Binding a ClbS/DfsB family four-helix bundle protein

This site posed a problem of mixed chemistry: bulky tryptophans lay among histidines, acidic side chains and exposed loop backbone, so a binder had to cover greasy surface without stranding polar groups. The target was a ClbS/DfsB family four-helix bundle protein from the Terrabacteria group, and the binder was a 63-residue minibinder. Every structure and binding outcome here was computed, and none was measured.

Target sequence: MLSRSVDKPELIREIQEAHQRVAGAIEYIPDERLLEPVMDDWTGKDLLAHMAWWHDHSVLVIEGLRAGRQPYDGTDPANTTDALNERALREHLADPPELTRRAFNESFTRLLAALEPVTDEELFAGDRWPWLGGEGLVETILWDSSRHYDAHREHLEPLSR

Starting binder: MERLSPSEREVLREFREMLRKFREEFLRSGGENSEELLRRFRYNFELFKRPPPIDFEKILRQL

Structure prediction before any mutation:
């Protein structure tokens, strides 16, 4: 909460720093250790694919809103967070660790690219996008990125020991 | 007794702040426009679920 950025450069710094923390946590984890469960049945590689999926969710939201569209039907039960998490897990369950590392890194690059044309008003004004929850687009991005990485860094770090 | 991880504590802090803002807005409006306020609450609640299942009942018990 108190770490909420106040302008776009600070937001980008927060995202990049949190990404660096989680990337550092996974850099020396052997691929075979990424196949181990770290949270219930979710393995380390499942978490990488999961974080990559939410990067691309933010890209979808950014691009949809800026094009004047509803990014997706938020009233559809298939589009709740739980439903999306289950679908993403199922779609990537067989992915090898190398693929999930690449997906995580490439989706991060896509997120940063999608943010390039976005203005402070588009990010921080709570009333700019009626489809959102009133806290500004920045809140969606933070939960799909920096706060997301910090949450899963706790799950991934034990695999490096 | 229920120990919270650092990430669970962050979710709890953010959830408490969301509840505080929702309550203030509800009281300020006298309950008017409650359907839109509930929609916004649901949207923001879904944000907290982005990490794979944090035991959200555990978080709620801390409120």
């Amino acid at each position: 909460m108190l770490s909420r950025s106040v302008d776009k450069p600070e937001l980008i710094r927060e995202i990049q720093e949190a990404h660096q923390r989680v990337a550092g946590a996974i850099e020396y984890i052997p691929d075979e250790r990424l196949l181990e469960p770290v949270m219930d049945d979710w393995t380390g590689k499942d978490l990488l694919a999961h974080m990559a999926w939410w990067h691309d969710h933010s890209v979808l939201v950014i691009e949809g809103l800026r094009a004047g569209r509803q990014p997706y039907d938020g009233t559809d039960p298939a589009n709740t967070t739980d439903a999306l998490n289950e679908r993403a897990l199922r779609e990537h369950l067989a992915d090898p660790p190398e693929l999930t590392r690449r997906a995580f890194n490439e989706s991060f690059t896509r997120l940063l690219a999608a943010l390039e044309p976005v203005t402070d008003e588009e990010l921080f004004a709570g009333d700019r996008w009626p489809w959102l929850g009133g806290e500004g687009l920045v809140e969606t991005i933070l939960w799909d990125s920096s706060r997301h990485y910090d949450a899963h860094r706790e799950h991934l770090e034990p695999l490096s020991r | 007794m229920e120990r919270l991880s650092p990430s669970e504590r962050e979710v709890l802090r953010e959830f408490r702040e969301m509840l505080r803002k929702f309550r203030e807005e509800f009281l300020r409006s006298g309950g008017e426009n409650s359907e839109e306020l509930l929609r916004r609450f649901r949207y923001n609640f879904e944000l907290f679920k982005r990490p794979p299942p944090i035991d959200f009942e555990k978080i709620l018990r801390q409120l």

Each trial mutated the best binder so far, the working design, which changed only when mutations were carried forward.

Trial 1. I'd call Y to Q at position 43 with E to H at position 46 a heavy loser for predicted binding. No reliable pose emerged. On the binder's second helix, Y43 had rested against target W131, L132 and G133 and hydrogen-bonded to T140, while binder E46 had bonded to target T81. Losing either the ring or the carboxylate could have been responsible.

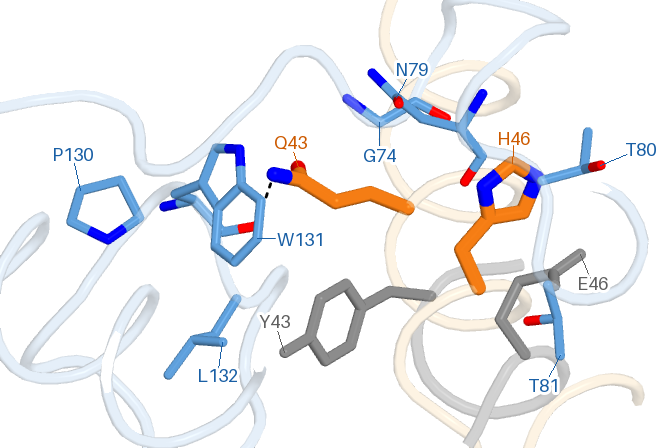
Y to Q at 43 and E to H at 46 near target T81, W131 and L132, with old side chains gray, new ones orange and target residues blue. Throughout, dashed lines are the polar contacts of just the one model drawn; a bond that most other predictions lack is treated as absent in the text.

Trial 2. Relative to the working design, R to F at position 23 with F to P at position 48 was predicted to bind far worse. The complex became uncertain. Binder R23 had made no lasting contact, whereas F48 had leaned on target W143. I suspected the proline, which removed an aromatic ring and could distort the second helix.

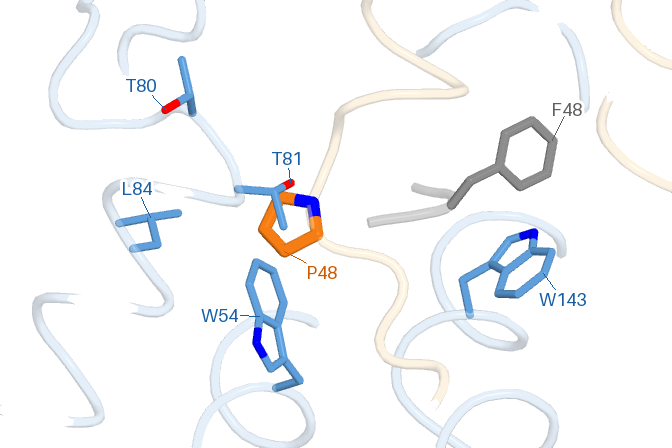
F to P at 48, overlaid on the earlier pose, near target W54 and W143.

Trial 3. In terms of modelled binding, R to L at position 50 with P to I at position 51 made the binder far inferior. Its placement was unresolved. Binder R50 had lain against target W54 and W143 and formed a salt bridge with D144, and binder P51 had touched target H148 and A151. Leucine offered the aspartate no polar partner, and isoleucine may have loosened the loop.

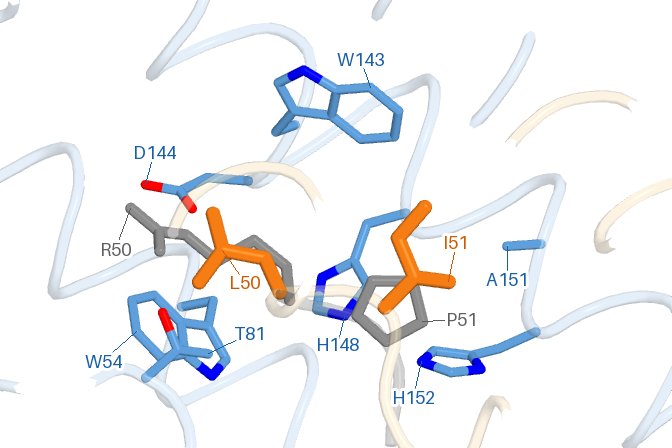
R to L at 50 and P to I at 51 near target W54, D144 and H148.

Trial 4. I'd call S to N at position 5 with E to D at position 14 a loser by a wide predicted margin. Binder position 5 lost its hydrogen bond to target E154. On the first helix, E14 had reached target M1, W143 and R147, but the shorter aspartate met only L2. Binder S7 and V11 also shed contacts, suggesting that this helix had shifted.

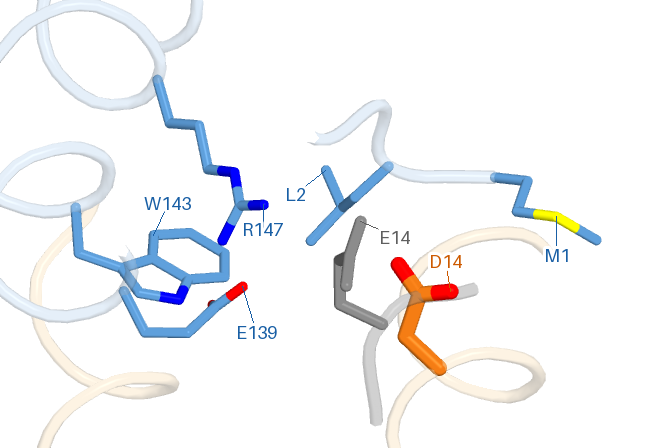
E to D at 14 near target M1, L2, W143 and R147.

Trial 5. Against the working design, N to K at position 44 with R to H at position 50 was expected to bind much worse. There was no dependable pose. Binder N44 had hydrogen-bonded to the backbone of target G133, a close fit that a long lysine might not reproduce. The arginine's salt bridge to target D144 was given up too, so the blame could not be assigned.

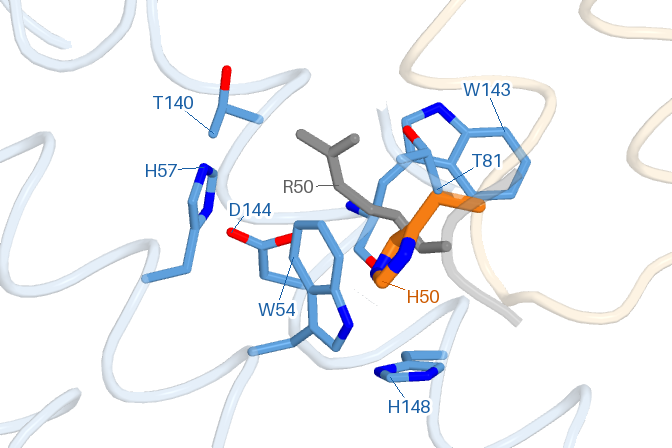
R to H at 50 near target W54, W143 and D144.

Trial 6. For predicted binding, R to K at position 40 with P to A at position 52 made the binder superior. Binder K40 touched target G133 just as arginine had. In the binder's loop, P52 had sat against target M39, W42, H50 and H152; alanine instead made backbone hydrogen bonds to those histidines and touched N85. Binder P53 gained target W42, although binder E14 lost its salt bridge to target R147. A more adaptable loop backbone plausibly helped, but neither mutation was tested alone. Both were carried forward.

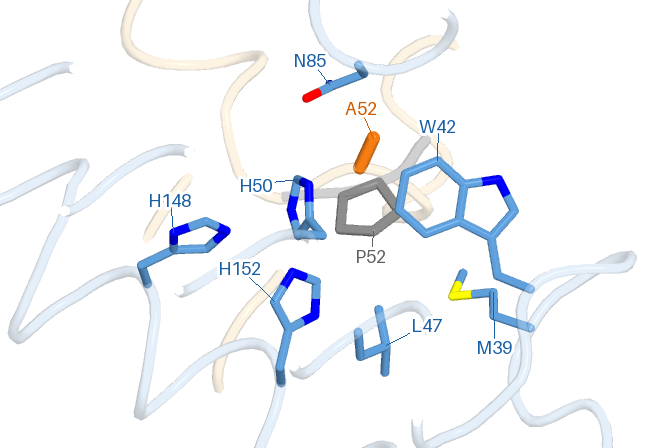
P to A at 52 near target H50, N85 and H152.

Trial 7. I'd call R to M at position 39 with P to N at position 51 a severe loser in the predictions. The binder found no convincing placement. Its R39 had hydrogen-bonded to the backbone of target P130, W131 and L132, which methionine's side chain could not do. Asparagine also replaced a rigid ring that had nestled against target W143, H148 and A151.

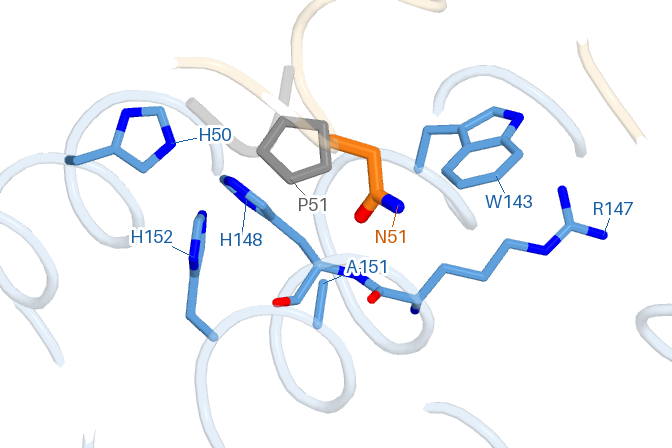
P to N at 51 near target W143, H148 and A151.

Trial 8. Compared with the working design, S to H at position 7 with A to L at position 52 was computed to bind far worse. Binder H7 touched target W143 and A151 but lacked serine's hydrogen bonds to E154. Binder L52 reached target M39 and gave up the backbone bonds to H50 and H152. At both sites, added bulk seemed to displace polar contacts.

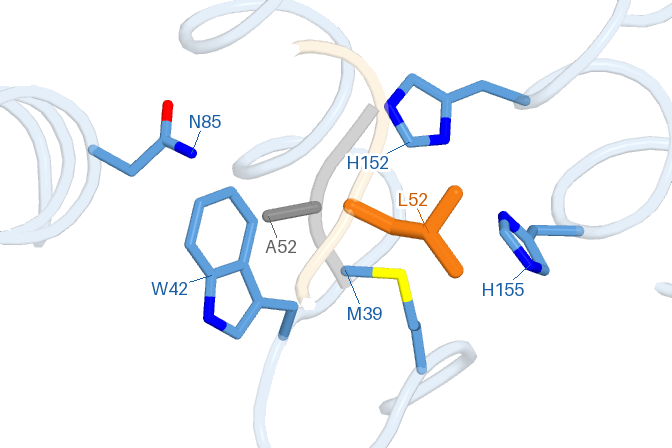
A to L at 52 near target M39, W42 and H152.

Trial 9. As modelled, R to L at position 50 with P to A at position 53 made the binder greatly inferior. No pose could be trusted. Leucine again left target D144 without a partner, and alanine removed the ring that had covered target M39 and W42. Position 50 was the common factor with trial 3, though that did not prove it the cause.

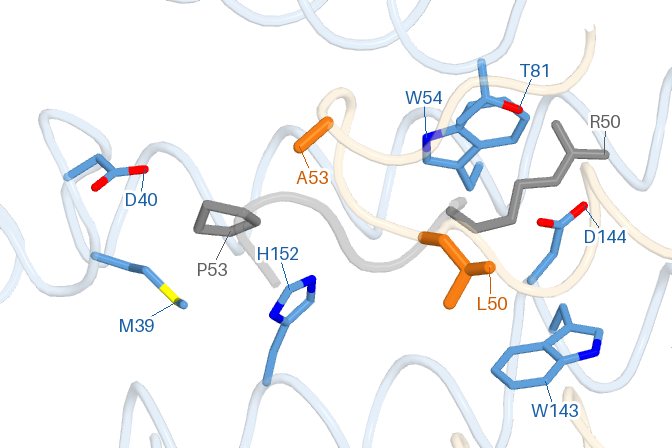
R to L at 50 and P to A at 53, overlaid on the earlier pose, near target M39, W54 and D144.

Trial 10. I'd call E to A at position 46 with F to V at position 48 a major loser for expected binding. The pose was again doubtful. Alanine could not supply the glutamate's side-chain bonds to target T81, and valine, short and a poor helix former, was probably a weak substitute for phenylalanine against target W143.

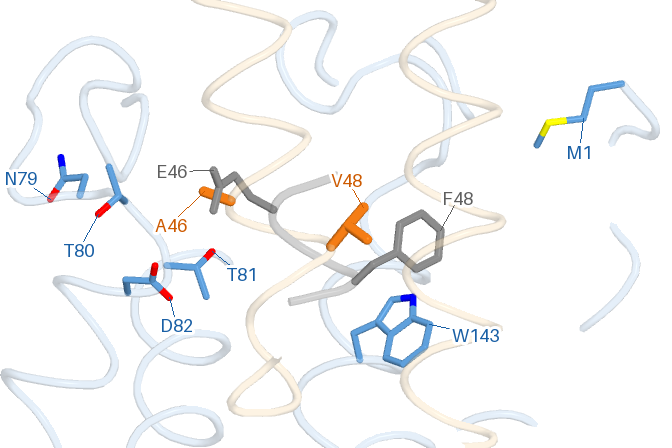
E to A at 46 and F to V at 48 near target T81 and W143.

Trial 11. Relative to the working design, E to L at position 14 with E to D at position 17 was predicted to bind worse. Binder L14 kept contact with target W143 and added R147, while position 17 only grazed target M1 either way. On the other helix, binder N44 let go of target G133 and binder R39 lost its bond to target L132. The local contacts did not explain those losses.

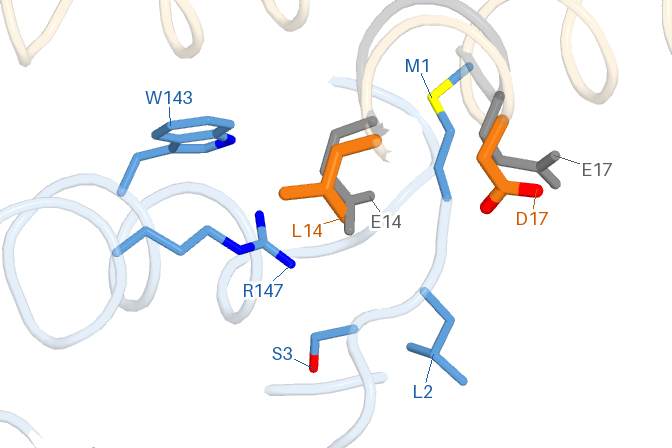
E to L at 14 and E to D at 17 near target M1, W143 and R147.

Trial 12. In computed binding, Y to T at position 43 with E to Q at position 46 left the binder far inferior. No clear pose formed. Threonine was presumably too short to span the target's W131 loop and T140, and glutamine removed the charge facing target T81. As in trial 1, the effects were inseparable.

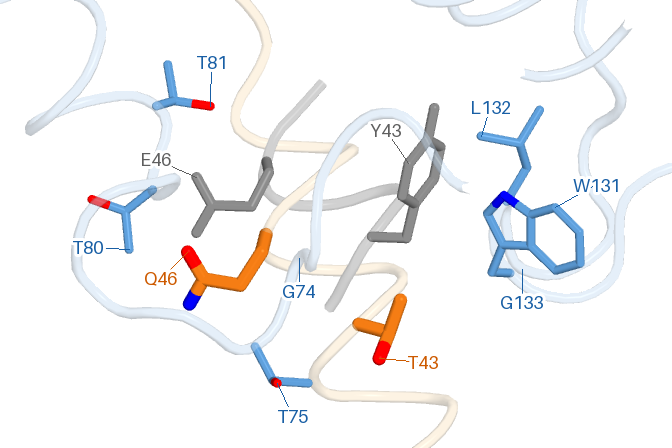
Y to T at 43 and E to Q at 46 near target T81, W131 and L132.

Trial 13. I'd call E to R at position 17 with A to L at position 52 a large predicted loser. Binder R17 gained a salt bridge to target E135 but came near the like-charged R4. Binder L52 again lost alanine's backbone bonds and merely brushed the target, as though too large to settle. Binder R39 and Y43 also lost part of their hold on the target's W131 loop.

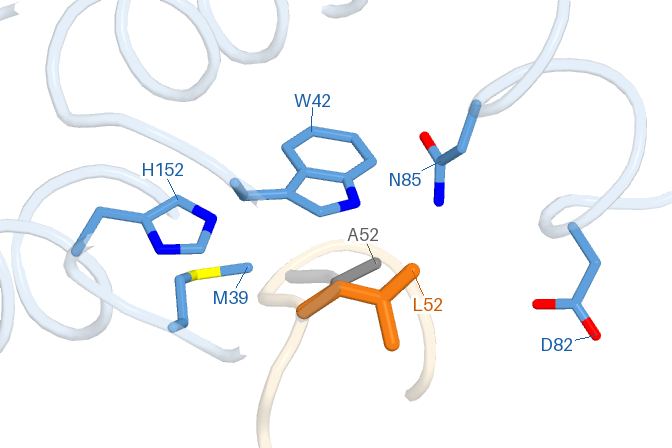
A to L at 52 near target M39, N85 and H152.

Trial 14. Beside the working design, F to P at position 48 with A to P at position 52 was modelled to bind much worse. The arrangement became unreliable. Restoring P52 gave up alanine's contacts, but the starting binder had docked with that proline. This pointed more toward P48, which removed the phenyl ring from target W143.

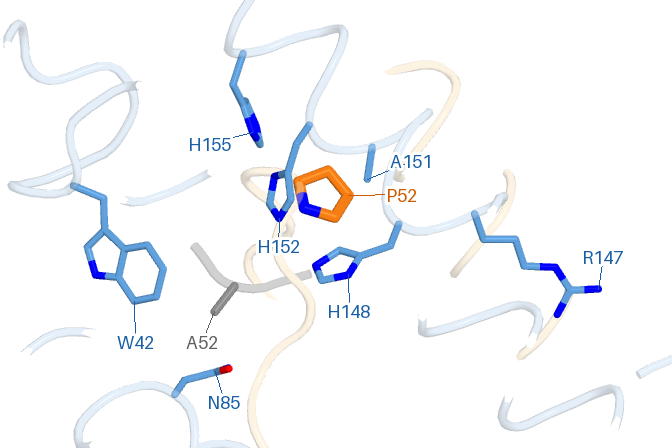
A to P at 52, overlaid on the earlier pose, near target W42, N85 and H152.

Trial 15. In terms of predicted binding, E to L at position 14 with P to N at position 53 made the binder superior. Leucine again met target W143 and R147, a reasonable place for a nonpolar side chain. Binder N53 only skimmed the target where proline had covered M39 and W42, but binder backbone bonds appeared from R50 to target N85 and from P51 to target H152. Binder S5, S7 and V11 lost some contacts. Given trial 11, leucine alone could not take the credit; the loop may have settled better. Both mutations were carried forward.

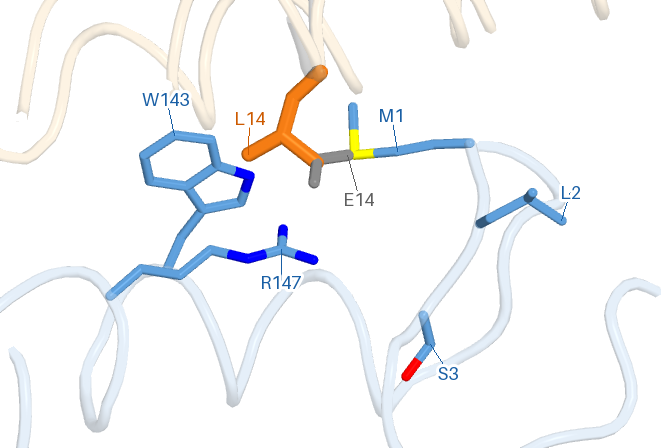
E to L at 14 near target W143 and R147.

Trial 16. I'd call E to R at position 17 with F to P at position 48 a heavy loser in the computation. No credible pose remained. Binder E17 had touched target L2, and arginine put a positive charge near the target's basic N-terminus. Proline once more replaced the ring on target W143, and every variant carrying it had failed to dock convincingly.

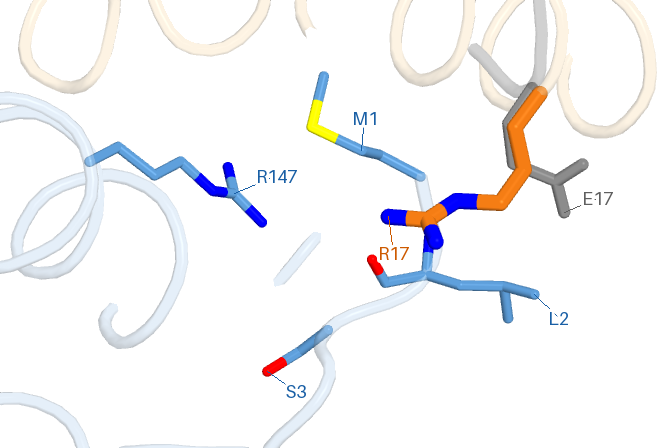
E to R at 17, overlaid on the earlier pose, near target M1 and L2.

Trial 17. Relative to the working design, K to R at position 21 with R to H at position 50 was predicted to bind better. Binder R21 kept the salt bridge to target E135 and lay against it and M1. Binder H50 stayed on target W54, added a backbone bond to it, and replaced the salt bridge to D144 with a hydrogen bond. Binder S5 and S7 regained contacts, and binder E10 paired with target R4. A neutral polar partner apparently sufficed for D144, so trial 5 may have reflected K44 or the earlier loop. Both mutations were carried forward.

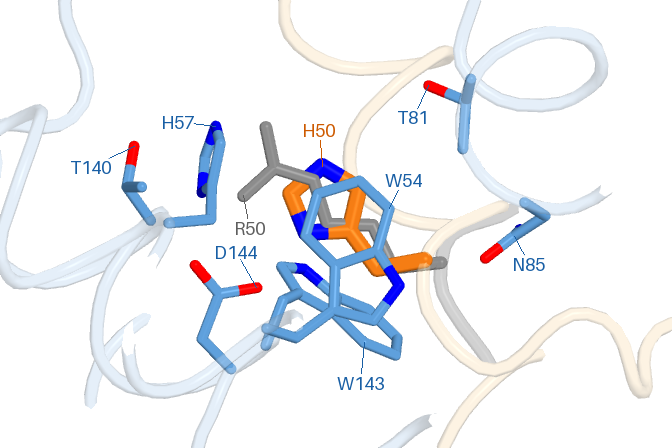
R to H at 50 near target W54, N85 and D144.

Trial 18. For expected binding, E to D at position 17 with R to L at position 39 made the binder far inferior. Binder D17 scarcely reached target L2, and binder L39 made no lasting contact where arginine had bonded to the target backbone from P130 to L132. Binder E10 also lost target R4. As with methionine in trial 7, missing hydrogen-bond donors offered a likely explanation.

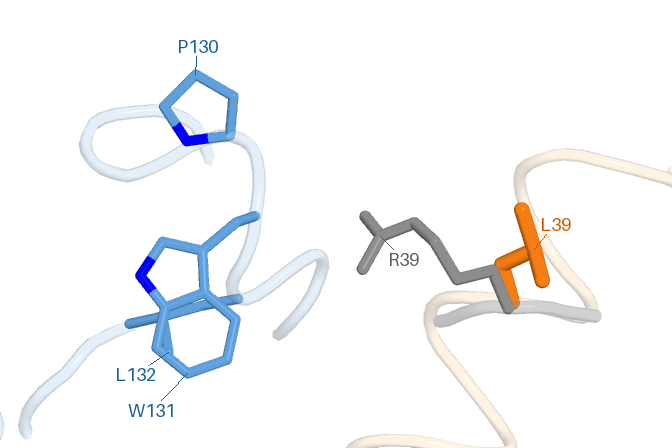
R to L at 39 near target P130, W131 and L132.

The best design came from trial 17 and carried L14, R21, K40, H50, A52 and N53. It was predicted to bind far better than the start, with a confidently modelled interface.

Final binder: MERLSPSEREVLRLFREMLRRFREEFLRSGGENSEELLRKFRYNFELFKHPANIDFEKILRQL

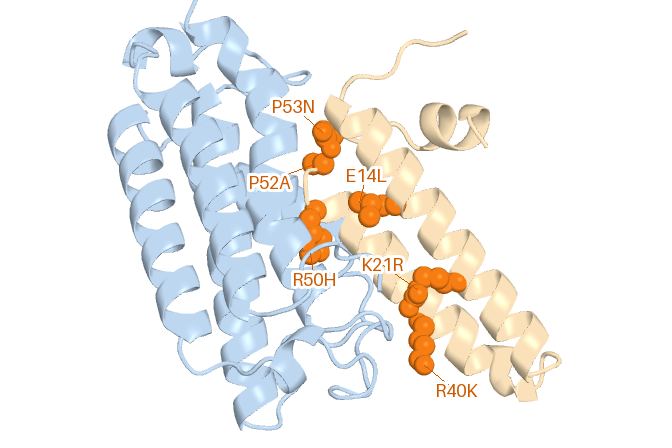
The final complex, with the target pale blue, the binder pale orange and side chains that differ from the start as orange spheres.

Mutations always came in pairs, so these preferences remain inferences. On the binder's second helix, the predictions favored arginine at 39 and asparagine at 44 for the target's P130 to G133 backbone, tyrosine at 43 for that loop and T140, glutamate at 46 for target T81, and phenylalanine at 48 for target W143. Binder L47 and K49 also carried contacts but were never varied. Position 50 suited a hydrogen-bonding side chain for target D144, followed by proline at 51, a small residue at 52 and room for backbone bonds to the target's histidines. Toward the binder's N-terminus, the predictions favored serines at 5 and 7 for target E154 and a basic residue at 21 for target E135, with leucine at 14 helpful only in some company. They disfavored proline at 48, leucine at 50 or 52, nonpolar residues at 39, and aspartate or arginine at 17.